Client: The target is gamma-glutamylcyclotransferase from Hyphomicrobiales.

Target sequence: MLYFAYGSNMDPVQMRQRCPDSTVLSAAVLKGHVLCFPRLSDARQCGVASYEQHPAYDLWGVVYRLSLNDFVRLDAHEGYHAGRRADLNAYNRITITVQIDNTPTGAETYLANRQHRLHLPSTAYLKHLCDGARYHGLPAAYQSMLTSLPCSDRV

Starting nanobody: QVQLVESGGGLVQAGGSLRLSCAASGFLSDGYAFAWFRRAPGKEREFVAAIGGIGGLTFYTDSVKGRFTISRDHAKNTVSLQMNSLRPEDTAVYYCATNNVLDKKGYWGQGTRVTVSA

Consultant: Every structure and every effect on binding here is computed, not measured.

Client: What about L102G/G106L in the binder's CDR3? L102 rests on target T147, and G106 grazes target V155.

Consultant: The modelled interface deteriorates sharply, with no reliable placement of the binder. Lost leucine packing or added bulk at 106 could be responsible.

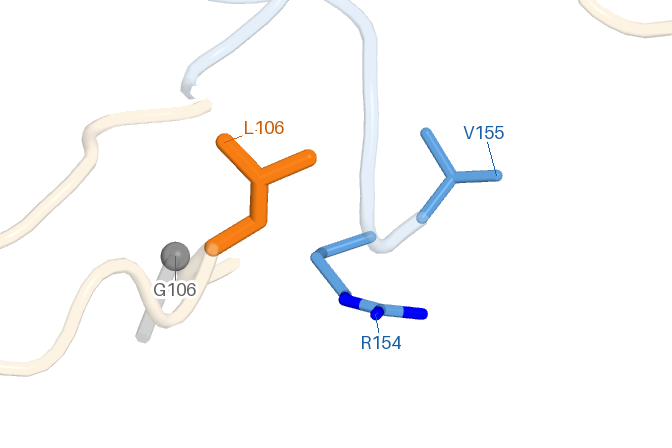
G106L beside R154 and V155, with the old residue gray, the new one orange and target residues blue. Each close-up shows one of several predicted models, with close polar atoms joined by dashes; a bond that most other predictions lack is treated as absent in the text.

Client: And G56L/G106Q? G56, in CDR2, brushes target Y57, as G106 does target V155.

Consultant: Predicted affinity rises, and this variant becomes the current lead. The binder shifts: L56 lies against target V34 and Y57, while Q106 meets target R154 and hydrogen-bonds to its backbone. Binder I54 loses its contacts with target S144 and S148. Either new side chain may help by reaching surface that glycine cannot.

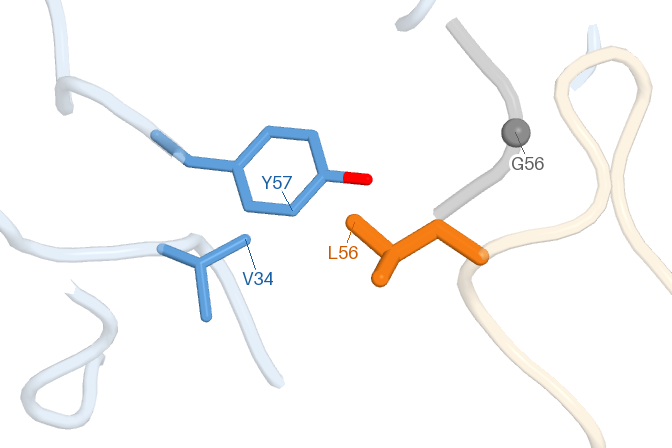
G56L with target V34 and Y57.

Client: How does I51F fare? This CDR2 isoleucine only just reaches target P150.

Consultant: It is predicted to be harmful. F51 finds no lasting contact, and binder F37 and F47 lose target V155, so the larger ring may disturb the fit indirectly.

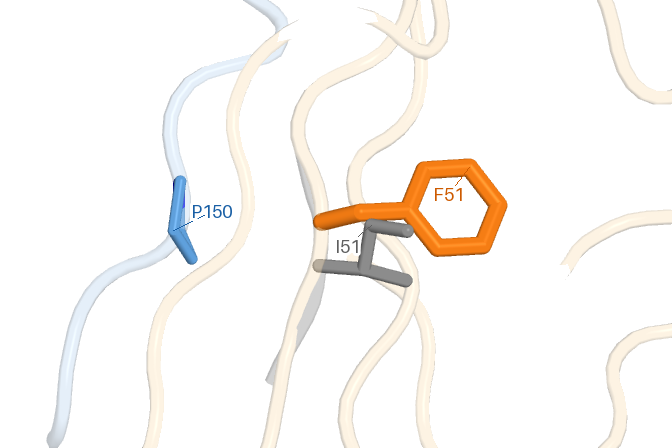
I51F near target P150.

Client: What about F59W/L102V? F59, in CDR2, lies across target L118 through P121 and P150, and L102 touches target T147.

Consultant: This variant is far less likely to bind, by the model, and its position is uncertain. Tryptophan may be too large or valine too short, but their effects cannot be separated.

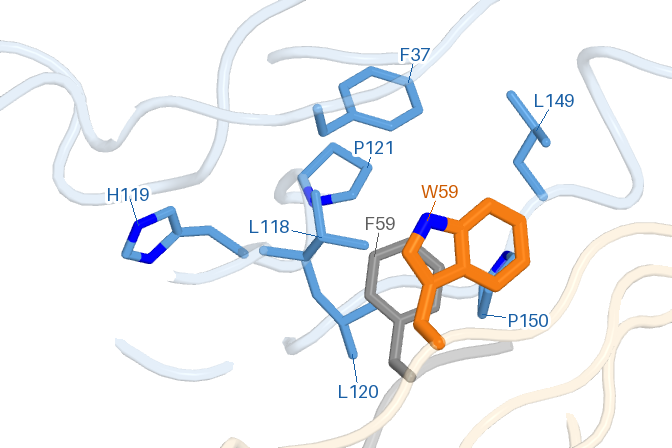
F59W among target F37, L118, L120 and P150.

Client: And Y32D/G53M? Y32, in CDR1, skims target S148, while G53, in CDR2, hydrogen-bonds to that serine through its own backbone.

Consultant: Predicted affinity falls steeply, and no dependable complex emerges. Methionine might crowd the close backbone approach, or replacing an aromatic ring with a charge might unsettle CDR1.

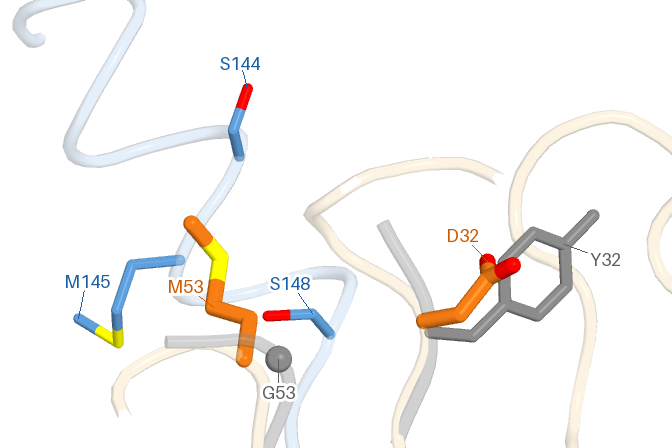
Y32D/G53M overlaid on the current lead's pose, near target S144, M145 and S148.

Client: What does L57Y/F59S do in CDR2? L57 contacts target F37 and L149, and F59 covers the target's L118 loop and P150.

Consultant: The pair is predicted to be very harmful, leaving no trustworthy arrangement. Both mutations add hydroxyls to a largely nonpolar contact, and serine also removes a ring, which plausibly spoils the packing.

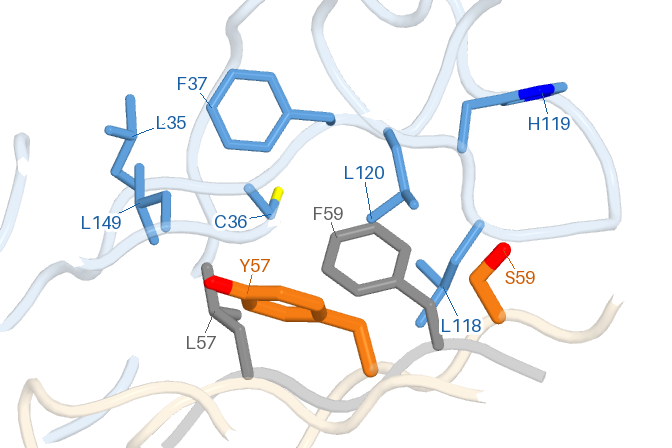
L57Y/F59S with target F37, L118, L120 and L149.

Client: And N100Q, in CDR3? N100 sits against target T147 and hydrogen-bonds to its backbone, while its own backbone bonds to target R154.

Consultant: The modelled interface deteriorates badly, and the binder cannot be placed with confidence. Glutamine keeps the amide but adds a carbon, so reach and shape probably matter here.

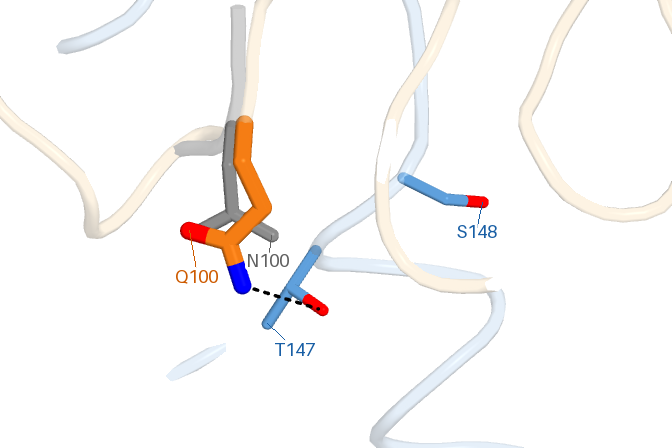
N100Q beside target T147 and S148.

Client: What about its neighbour, with N99E? N99 hydrogen-bonds to the backbone of target L149 and leans on target R154.

Consultant: Binding becomes much less likely, by the model, with no settled pose. An acid near arginine looks attractive, but glutamate cannot donate a hydrogen bond to a backbone carbonyl as asparagine can, which may explain the loss.

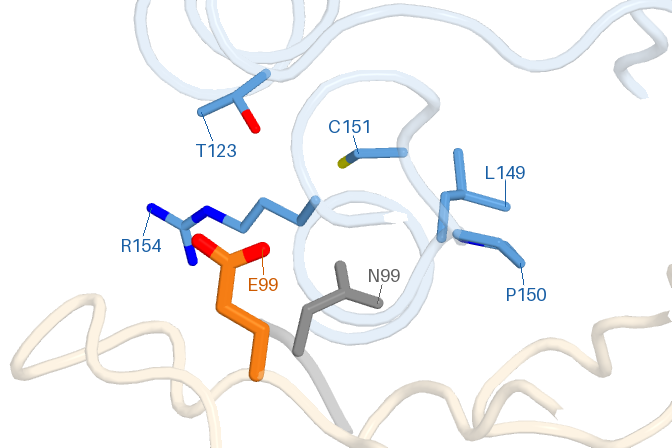
N99E overlaid on the current lead's pose, near target L149, C151 and R154.

Client: How about G52A/I54Y in CDR2? G52 lightly touches target S148 and P150, and I54 rests on target M145.

Consultant: The modelled interface improves greatly, so both mutations join the current lead. A52 fits against target S148, while Y54 has no steady partner. Binder G31 gains a backbone-to-backbone hydrogen bond with target S148 as binder G53 loses one, and framework F37 and R45 pick up target R154 and V155, respectively. The loops may seat better, though neither mutation can take the credit alone.

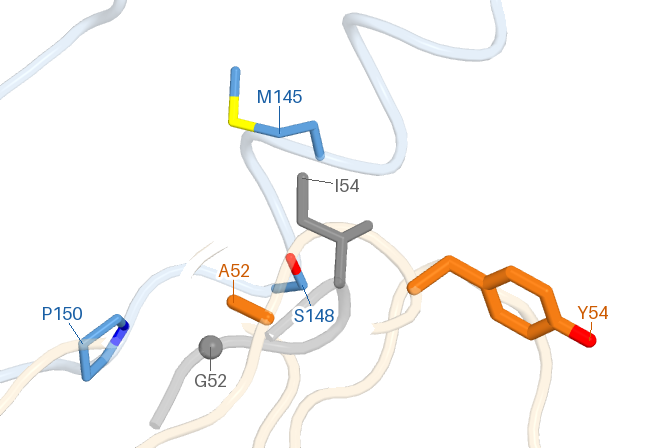
G52A/I54Y with target M145, S148 and P150.

Client: And N100H? In the current lead, N100 only bonds to target R154 through its own backbone.

Consultant: It is predicted to be helpful and is carried forward. H100 keeps that bond and adds packing against target T147. A compact, flat ring may fit where the more flexible glutamine does not, although those variants have different backgrounds.

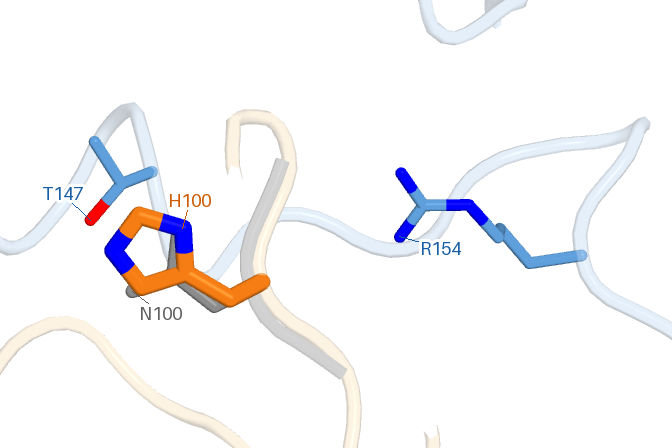
N100H with target T147 and R154.

Client: What happens with H100N/Q106G? H100 contacts target T147 and R154, and Q106 lies against that same arginine.

Consultant: Predicted affinity falls a long way, with no reliable pose. This variant differs from the previous lead only by Q106G, which suggests that the glutamine's contact matters in this background.

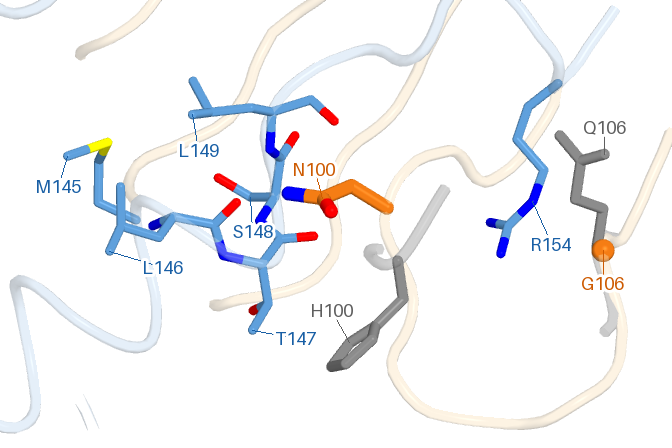
H100N/Q106G overlaid on the current lead's pose, near target T147, S148 and R154.

Client: And G31I/L102D? The backbone of G31, in CDR1, hydrogen-bonds to target T147 and S148, and L102 touches target C130 and T147.

Consultant: Together they are predicted to be severely harmful, and the complex is left undefined. Isoleucine could obstruct the backbone bonds, or aspartate could bury a charge where leucine offers nonpolar packing.

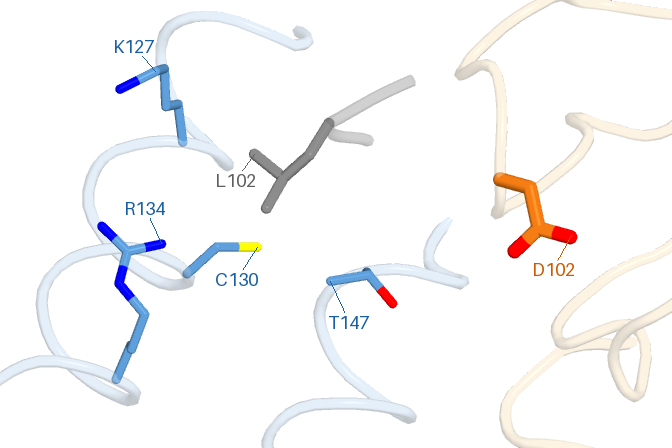
L102D overlaid on the current lead's pose, near target K127, C130, R134 and T147.

Client: What of N99S/K104R in CDR3? N99 now hydrogen-bonds to target R154 and the backbone of target L149, while K104 hardly reaches R154.

Consultant: The variant is less likely to bind, by the model. S99 loses both bonds and merely brushes target T147, and R104 stays as peripheral as the lysine. Serine's shorter reach is the likelier cause, though it is not isolated.

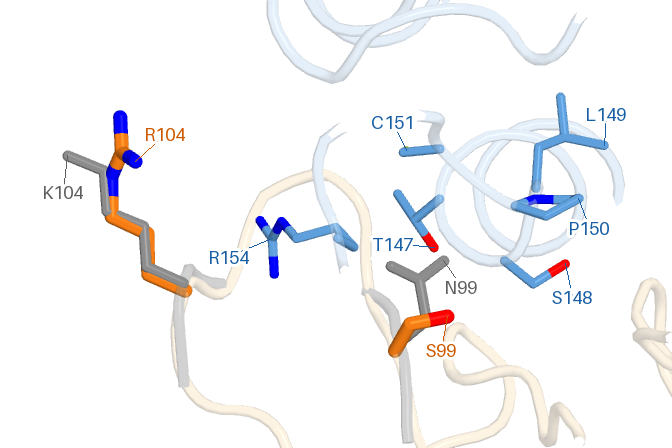
N99S/K104R with target T147, L149 and R154.

Client: How does F59R fare? Binder F59 sits among target F37, L118, L149 and P150.

Consultant: The modelled interface deteriorates drastically, leaving no credible placement. A flexible, charged side chain is probably a poor substitute for a ring in this hydrophobic patch.

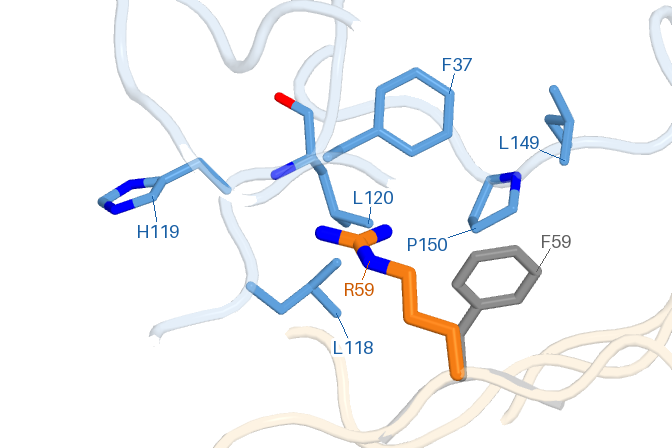
F59R overlaid on the current lead's pose, among target F37, L118, L149 and P150.

Client: And V101L, in CDR3? V101 nestles against target L126, C130 and T147, and its backbone bonds to target T147 and R154.

Consultant: Predicted affinity falls sharply, and the binder's position becomes uncertain. Leucine is also nonpolar, so the likely problem is shape: its longer side chain may push the backbone away from its partners.

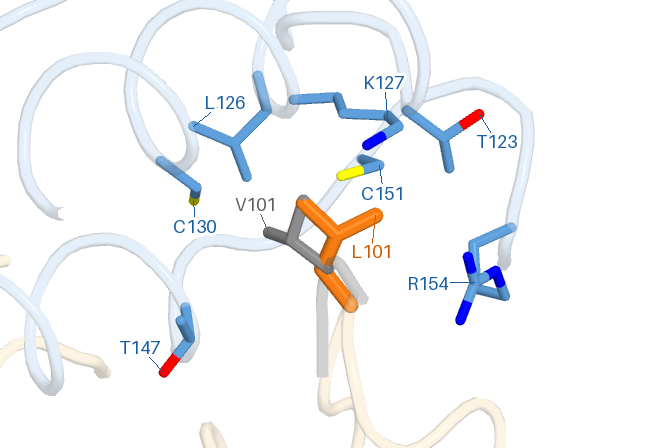
V101L with target L126, C130, T147 and R154.

Client: Which design ranks highest overall?

Consultant: The one carrying G52A/I54Y/G56L/N100H/G106Q, which is far more likely to bind than the start, by the model.

Its sequence: QVQLVESGGGLVQAGGSLRLSCAASGFLSDGYAFAWFRRAPGKEREFVAAIAGYGLLTFYTDSVKGRFTISRDHAKNTVSLQMNSLRPEDTAVYYCATNHVLDKKQYWGQGTRVTVSA

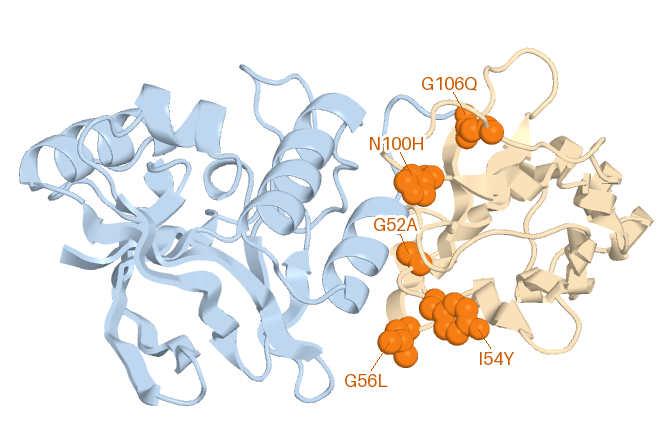
The whole final complex, with the target pale blue, the binder pale orange and side chains that differ from the start as orange spheres.

Client: So what does this target want from a binder?

Consultant: The predictions favor close hydrogen bonding along target T147 to L149 and at R154, surrounded by nonpolar packing. On the binder, G31, G53 and V101 supply backbone bonds. Position 99 suits a neutral amide, 100 a histidine ring and 101 a small branched side chain.

For packing, they favor binder F59 on the target patch of F37, L118, L149 and P150, with binder leucines at 56 and 57 by target Y57 and at 102 by target C130. Binder Q106 and framework F37, R45 and W108 cover the target's R154 and V155 tail. Binder A52 and Y54 are supported only as a pair, and the mutational evidence for the glycines and leucines also comes from paired changes.

The clearest things to avoid in the binder, by the model, are arginine at 59, glutamate at 99, phenylalanine at 51 and a return to glycine at 106. Even one extra carbon, as in N100Q or V101L, is predicted to be very harmful.